# Fitting a nanobody to the strand surface of YafQ

An exposed β-sheet poses a mixed chemical problem: a binder has to cover aromatic rings while satisfying the polar groups between them. This site on YafQ, a bacterial toxin of a type II toxin-antitoxin system, combined aromatic and amide side chains on its strands with charged residues nearby.

Target sequence: MLNLNWSSKYKKDFKNCIKRNYDLSLIETVINTLRIPEPLPAKYYNHLLQGDYKGCQECHIAPDWLLIYQVFDNELYLIRTGTHSDLFE

Starting nanobody (VHH): QVQLVESGGGVVQPGRSLRLSCAASGFTDSFINMGWYRQAPGKQRELVARIVISIDELNYADSVKGRFTISRDNSKNTMYLQMNSLKPEDTAVYYCAAVVLIPGGRIRRYWGQGTQVTVSS

The predicted pose of the binder on its target:
Amino acid sequence: MLNLNWSSKYKKDFKNCIKRNYDLSLIETVINTLRIPEPLPAKYYNHLLQGDYKGCQECHIAPDWLLIYQVFDNELYLIRTGTHSDLFE
Amino acid sequence: QVQLVESGGGVVQPGRSLRLSCAASGFTDSFINMGWYRQAPGKQRELVARIVISIDELNYADSVKGRFTISRDNSKNTMYLQMNSLKPEDTAVYYCAAVVLIPGGRIRRYWGQGTQVTVSS
Repeated sequence: MLNLNWSSKYKKDFKNCIKRNYDLSLIETVINTLRIPEPLPAKYYNHLLQGDYKGCQECHIAPDWLLIYQVFDNELYLIRTGTHSDLFE
Repeated sequence: QVQLVESGGGVVQPGRSLRLSCAASGFTDSFINMGWYRQAPGKQRELVARIVISIDELNYADSVKGRFTISRDNSKNTMYLQMNSLKPEDTAVYYCAAVVLIPGGRIRRYWGQGTQVTVSS
């Protein structure tokens, strides 16, 4: 499994998810799946990002709950998480 | 600019200890992780130990678990590797590394110059 890394912004975003009472088991499941170095199942709708997040991918944890991540040097980096408004507006 | 400066390498007998230090400067608030890698002659550089800064998570290579301890002094931007019970197979050049989140979501790894650790009788 890939070693896991958190950005400082991800840490703040994750605290916000807790405050919003999000079901953390959903993001845990996605992260554990991403830690397997295989293509992500299509149900998570992952894609490459451009602009401010060039080099990162986005996937869907749940409706209007996104994870921005990157695999770099065989490790998983969690960059941001939250609603589309949180991340892009 | 990020700079990483290692110190503490040397020649020691098996069973002895060394403590490596890595002084970091530049963009240190943007560091995601810091760690120690090593490269023996003819081998690829391998992870020895690392700290995931935001969650204070430590990871070790299986070959050093129980013998090596990584730590960090945030007030001095310095990382340490305490290497106990050294074996000849620990002989390598040891490199400090840091992974930094650059504006725009980009990730980059920086390396120090390396310090030689030699374990022999």

Every structure and outcome here reflects a computed view of the interface, not a laboratory measurement. Residues are numbered sequentially along each chain, without an antibody numbering scheme.

At the start, the binder's CDR1 lay against target N5 and Y77, CDR2 followed the target from L4 to K11, and CDR3 reached target Q70, F72 and Y77. Each trial mutated the best design so far, called the parent.

## 1. V99->M

Binder V99, in CDR3, rested against target F72 and Y77. The methionine variant was predicted to bind far worse and was dropped. It could not be placed reliably on the target, perhaps because the longer chain lacked room beside the rings.

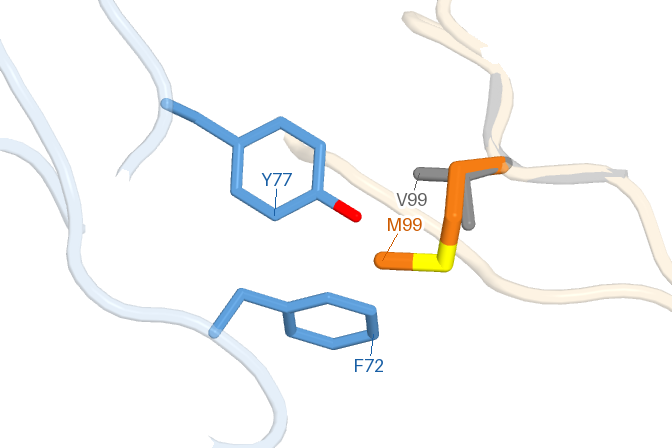
V99->M is laid onto the parent's pose, with the old side chain gray, the new one orange, and target F72 and Y77 blue. Here and below, any dashes link polar atoms that lie close in one sampled model; a bond that most other predictions lack is treated as absent in the text.

## 2. I32->R

In CDR1, I32 packed against target N5 and Y77. Arginine was computed to be highly unfavorable, so isoleucine stayed. No dependable complex emerged; a long, charged side chain may have been hard to accommodate there.

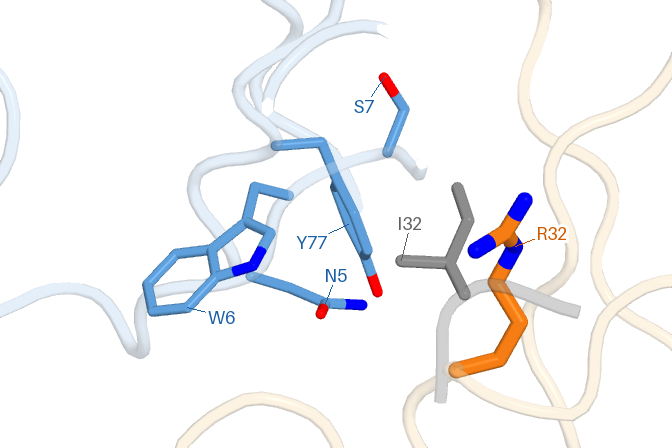
I32->R is shown with target N5, W6, S7 and Y77.

## 3. G105->A

The backbone of CDR3 residue G105 hydrogen-bonded to target Q70 and to the backbone of target D52. Alanine was predicted to be beneficial and entered the parent. It kept the Q70 bond, lost the D52 bond and packed against target Y53. Its methyl group probably added useful nonpolar contact and may have stiffened the loop.

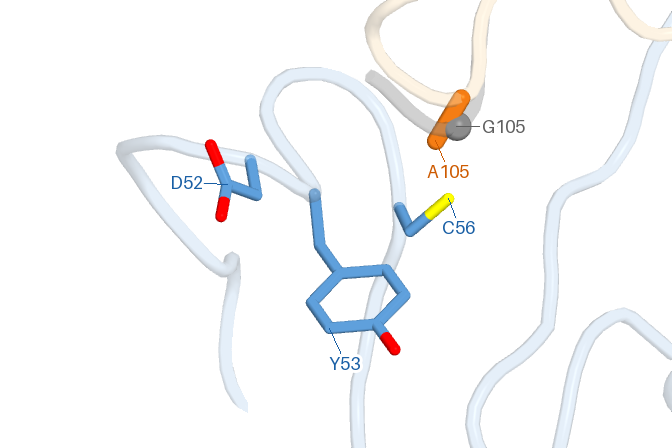
G105->A is shown with target D52, Y53 and C56.

## 4. V99->I

In this parent, binder V99 leaned on target Y77. The isoleucine variant was expected to be a much weaker binder and was discarded. Its placement was uncertain. Isoleucine keeps valine's branching and adds just one carbon, which suggested a tight limit on size.

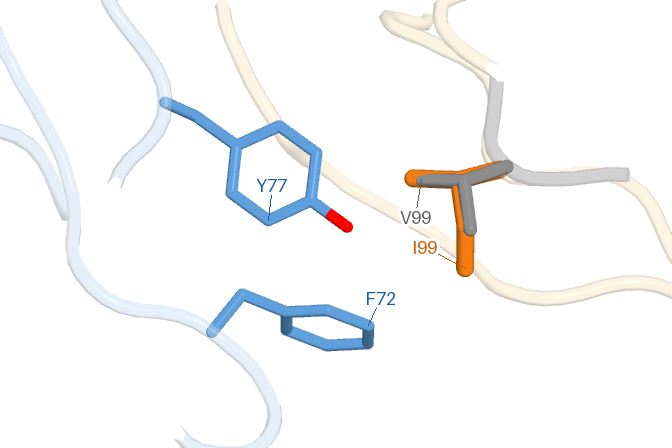
V99->I appears beside target F72 and Y77.

## 5. G104->T

G104, in CDR3, only grazed target loop residues D52 and K54. Threonine was predicted to be deleterious, and glycine remained. The new residue brushed target D52 and Y53, which explained little. The loop may have needed glycine's backbone freedom.

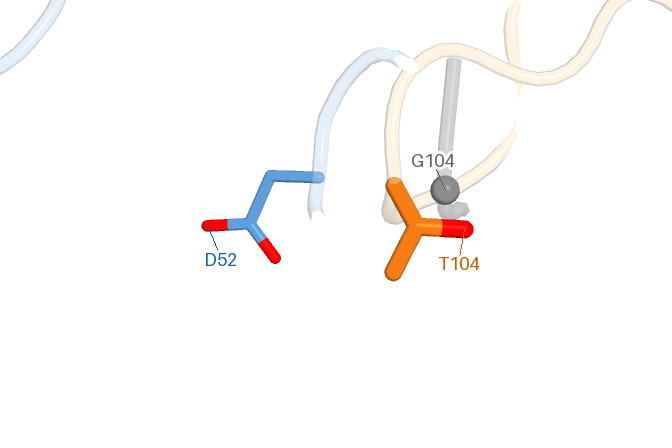
G104->T appears beside target D52.

## 6. I55->T

CDR2 residue I55 lay against target W6. The threonine variant was predicted to bind better and became the parent. T55 met the same ring, so the contacts did not explain the gain. A smaller, more polar side chain might suit a partly exposed position.

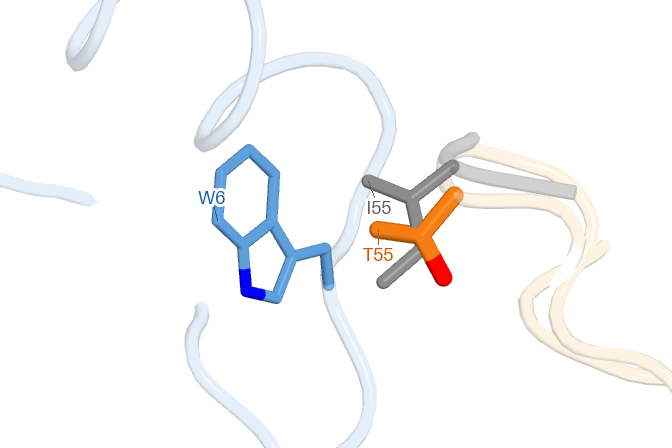
I55->T is shown with target W6.

## 7. I107->L

I107, in CDR3, covered target strand residues Q70, F72 and Y77. Leucine was computed to be favorable and was carried forward. Its partners were unchanged, but moving the branch point outward may have fitted the same nonpolar volume more comfortably against them.

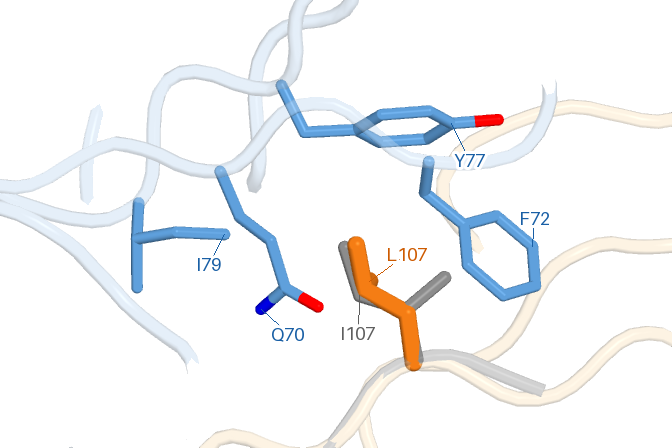
I107->L is drawn with target Q70, F72, Y77 and I79.

## 8. V52->W + L101->R

V52 in CDR2 contacted target N5, and L101 in CDR3 contacted target I79. Together the mutations were predicted to be strongly deleterious, and neither was kept. The variant had no convincing bound arrangement. Tryptophan's bulk or a charge beside nonpolar I79 could have been responsible.

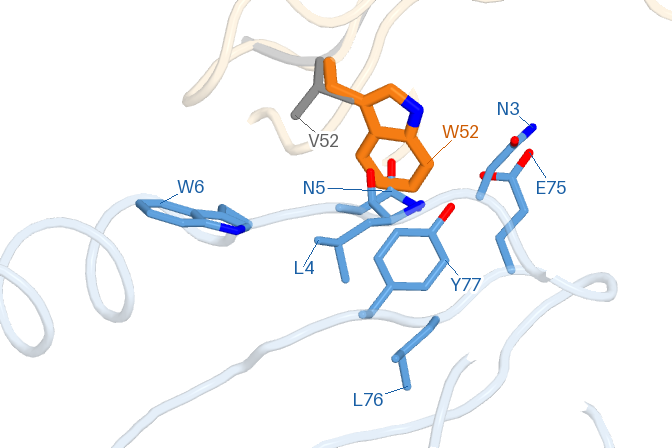
V52->W is laid onto the parent's pose, with target N3, L4, N5, W6, E75, L76 and Y77.

## 9. E57->F

E57, in CDR2, made only glancing contact with target L4. With phenylalanine, the design was expected to be a weaker binder, so the parent stood. F57 and binder V52 both gained packing against target W6, while binder S54 traded its W6 packing for a hydrogen bond to that residue's backbone. The rearrangement may have cost more than the added contacts supplied.

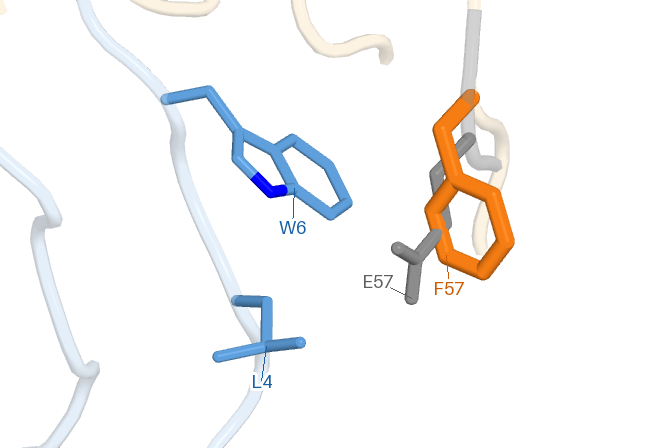
E57->F is shown with target L4 and W6.

## 10. A105->Q

Binder A105 sat against target Y53. Glutamine was predicted to be neutral, and alanine was retained. Q105 also packed on Y53 and showed a backbone hydrogen bond to target Q70. The longer side chain apparently offered little beyond alanine's methyl group.

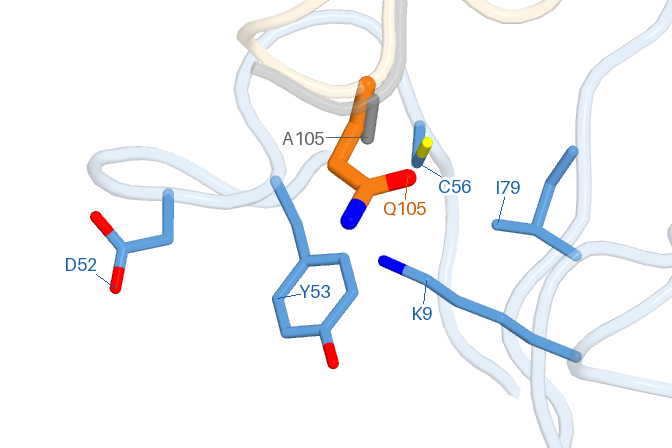
A105->Q is drawn with target K9, D52, Y53, C56 and I79.

## 11. R108->H

CDR3 residue R108 skimmed target F72. The histidine variant was predicted to bind about as well, leaving the parent unchanged. H108 was equally peripheral, suggesting that arginine's charge mattered little here.

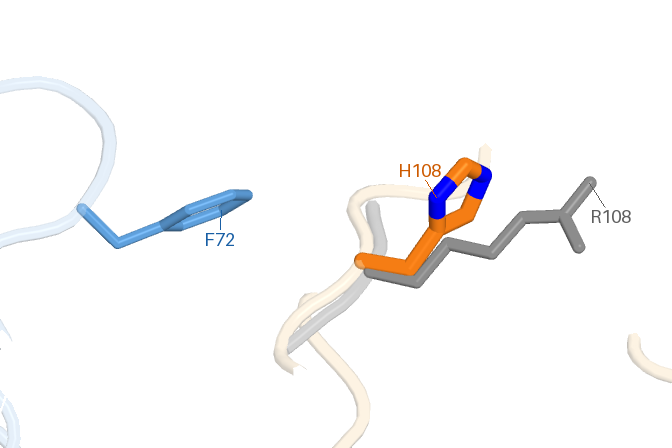
R108->H appears beside target F72.

## 12. L107->Y

Binder L107 nestled against target Q70, F72 and Y77. Tyrosine was computed to be very unfavorable and was set aside. No trustworthy complex was obtained. A space that accepted isoleucine and leucine probably could not take a rigid ring tipped with a hydroxyl.

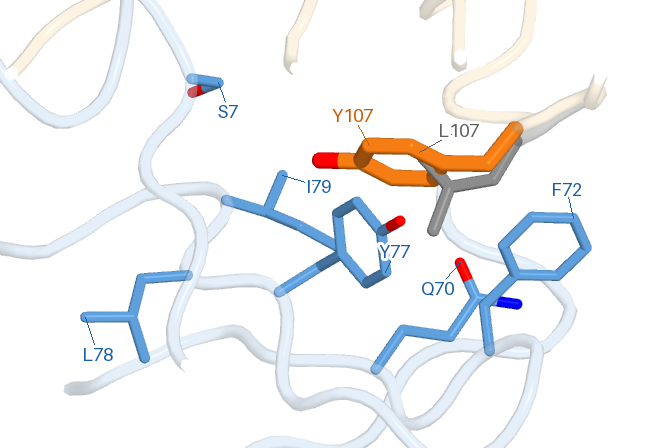
L107->Y is shown with target S7, Q70, F72, Y77, L78 and I79.

## 13. E57->M

Binder E57 still lay just within reach of target L4. Methionine was predicted to be neutral and was not adopted. M57 hardly touched L4, and binder S54 again exchanged packing on target W6 for a bond to its backbone. That exchange alone was therefore unlikely to explain phenylalanine's penalty in trial 9.

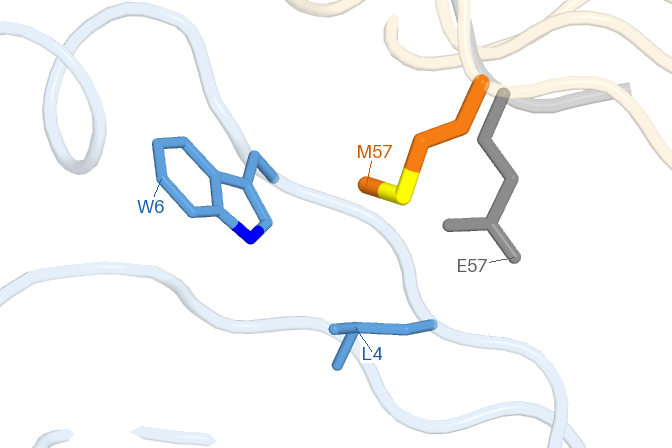
E57->M is shown with target L4 and W6.

## 14. V52->F + N59->Q

In CDR2, V52 packed against target N5, and N59 hydrogen-bonded to target N3. The double mutant was expected to be a stronger binder and became the parent.

F52 stayed on N5, Q59 only brushed N3, and the backbone of binder D29 gained a hydrogen bond to target S8. Binder R50 lost its packing on N3 and its hydrogen bonds to target N5 and the L4 backbone. A flat ring over N5 might have outweighed these losses, but neither mutation was tested alone.

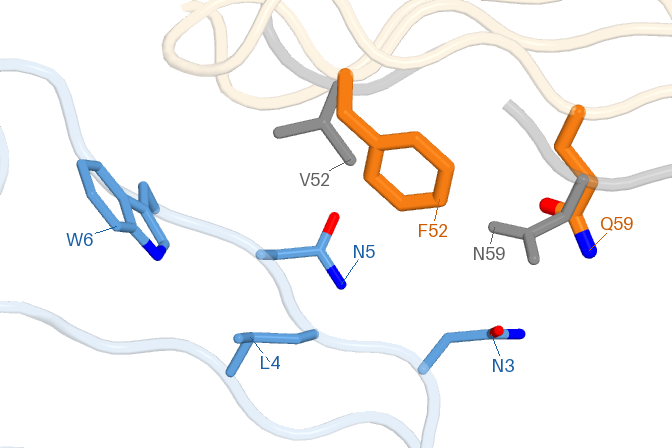
V52->F + N59->Q is drawn with target N3, L4, N5 and W6.

## 15. N33->I + Q59->Y

CDR1 residue N33 hydrogen-bonded to target N5 and Y77, while binder Q59 grazed target N3. This variant was predicted to bind far worse and was dropped. Its position on the target was unresolved. Isoleucine's side chain cannot form hydrogen bonds, a plausible cause, though tyrosine may have contributed.

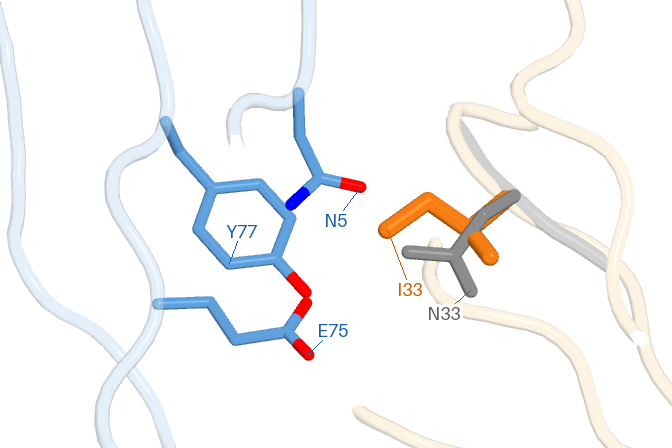
N33->I is laid onto the parent's pose, with target N5, E75 and Y77.

## 16. V99->M

In the current parent, binder V99 contacted target F72 and Y77. Methionine was again computed to be highly unfavorable, and valine stayed. As in trial 1, no reliable placement emerged, so the intervening mutations had apparently opened no extra room.

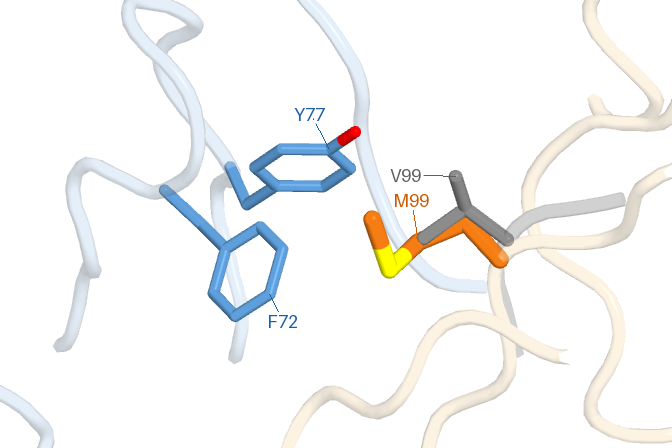
V99->M appears beside target F72 and Y77.

## 17. Q59->L

Binder Q59 had only marginal contact with target N3. Leucine was predicted to be deleterious and was not kept. L59 remained marginal, while binder A105 lost its backbone hydrogen bond to target Q70. Local contacts did not explain the result; the binder may have shifted subtly as a whole.

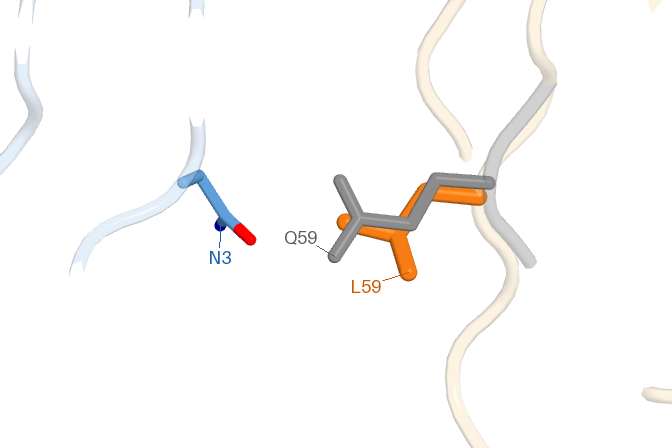
Q59->L is shown with target N3.

## 18. N33->D + A105->P

Binder N33 hydrogen-bonded to target N5 and Y77, and binder A105 touched target Y53 while its backbone bonded to target Q70. The pair was expected to give a much weaker binder, so the parent stood. No bound geometry could be trusted. Aspartate replaces a hydrogen-bond donor with a charge, and proline removes the backbone NH, so either could have disrupted the interface.

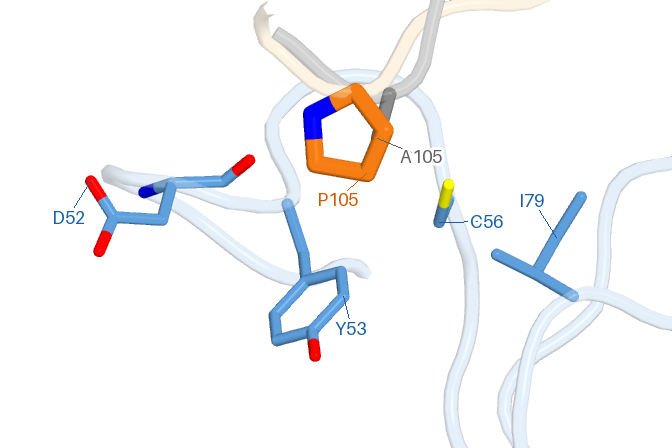
A105->P is drawn with target D52, Y53, C56 and I79.

## 19. I32->M + S54->D

Binder I32 packed against target N5, S7 and Y77. Binder S54 touched target W6 and K11, and its backbone hydrogen-bonded to K11. The combination was predicted to bind far worse and was rejected.

M32 kept isoleucine's partners and added W6. D54 kept W6, packed on target S8 and bonded to its backbone, but lost K11. That loss, the cost of desolvating aspartate or methionine's flexibility could each have mattered.

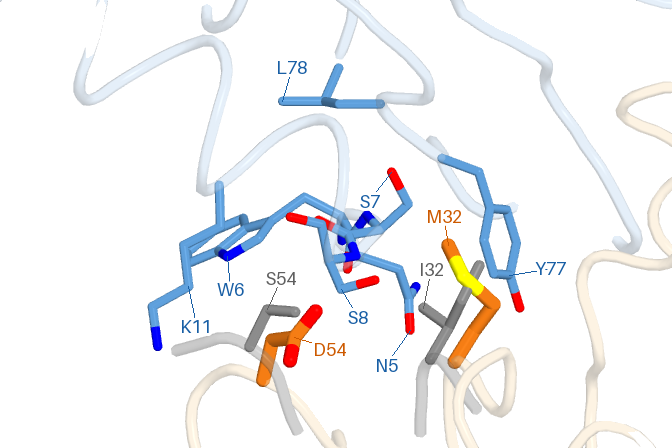
I32->M + S54->D is shown with target N5, W6, S7, S8, K11, Y77 and L78.

## The final design and what the target wants

The best design came from trial 14 and carried V52->F + I55->T + N59->Q + G105->A + I107->L. It was predicted to bind far better than the start, with a confidently modelled interface.

Final sequence: QVQLVESGGGVVQPGRSLRLSCAASGFTDSFINMGWYRQAPGKQRELVARIFISTDELQYADSVKGRFTISRDNSKNTMYLQMNSLKPEDTAVYYCAAVVLIPGARLRRYWGQGTQVTVSS

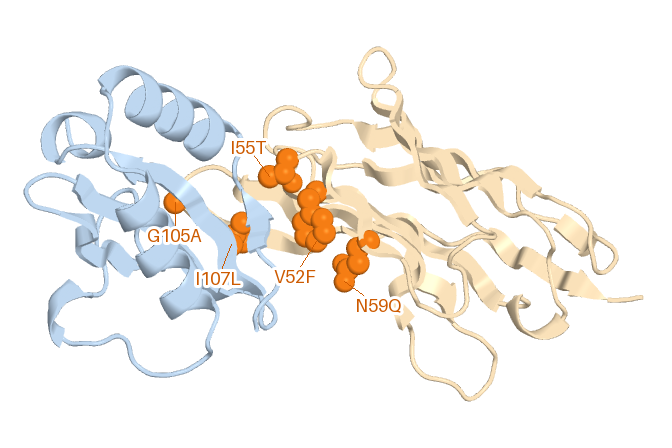
The final complex shows the target in pale blue and the binder in pale orange, with side chains that differ from the start as orange spheres.

The predictions favored compact aliphatic side chains against target F72 and Y77: valine at binder position 99 and leucine at 107, with binder L101 covering target I79. In CDR1, they favored keeping nonpolar I32 and hydrogen-bonding N33 against target N5 and Y77, although N33 was only changed in pairs. At binder position 105, alanine sufficed to reach target Y53 while its backbone bonded to target Q70.

In CDR2, the favored design placed small, polar S54 and T55 against target W6, and F52, introduced together with Q59, against target N5. Salt bridges joined binder R50 and R109 to target E75 and D73, respectively, but neither arginine was varied.

The predictions argued against enlarging binder V99, placing arginine at 32 or tyrosine at 107 and, less severely, against threonine at 104, phenylalanine at 57 or leucine at 59. Overall, they favored a close fit to the target's aromatic surface over extra bulk or additional contacts.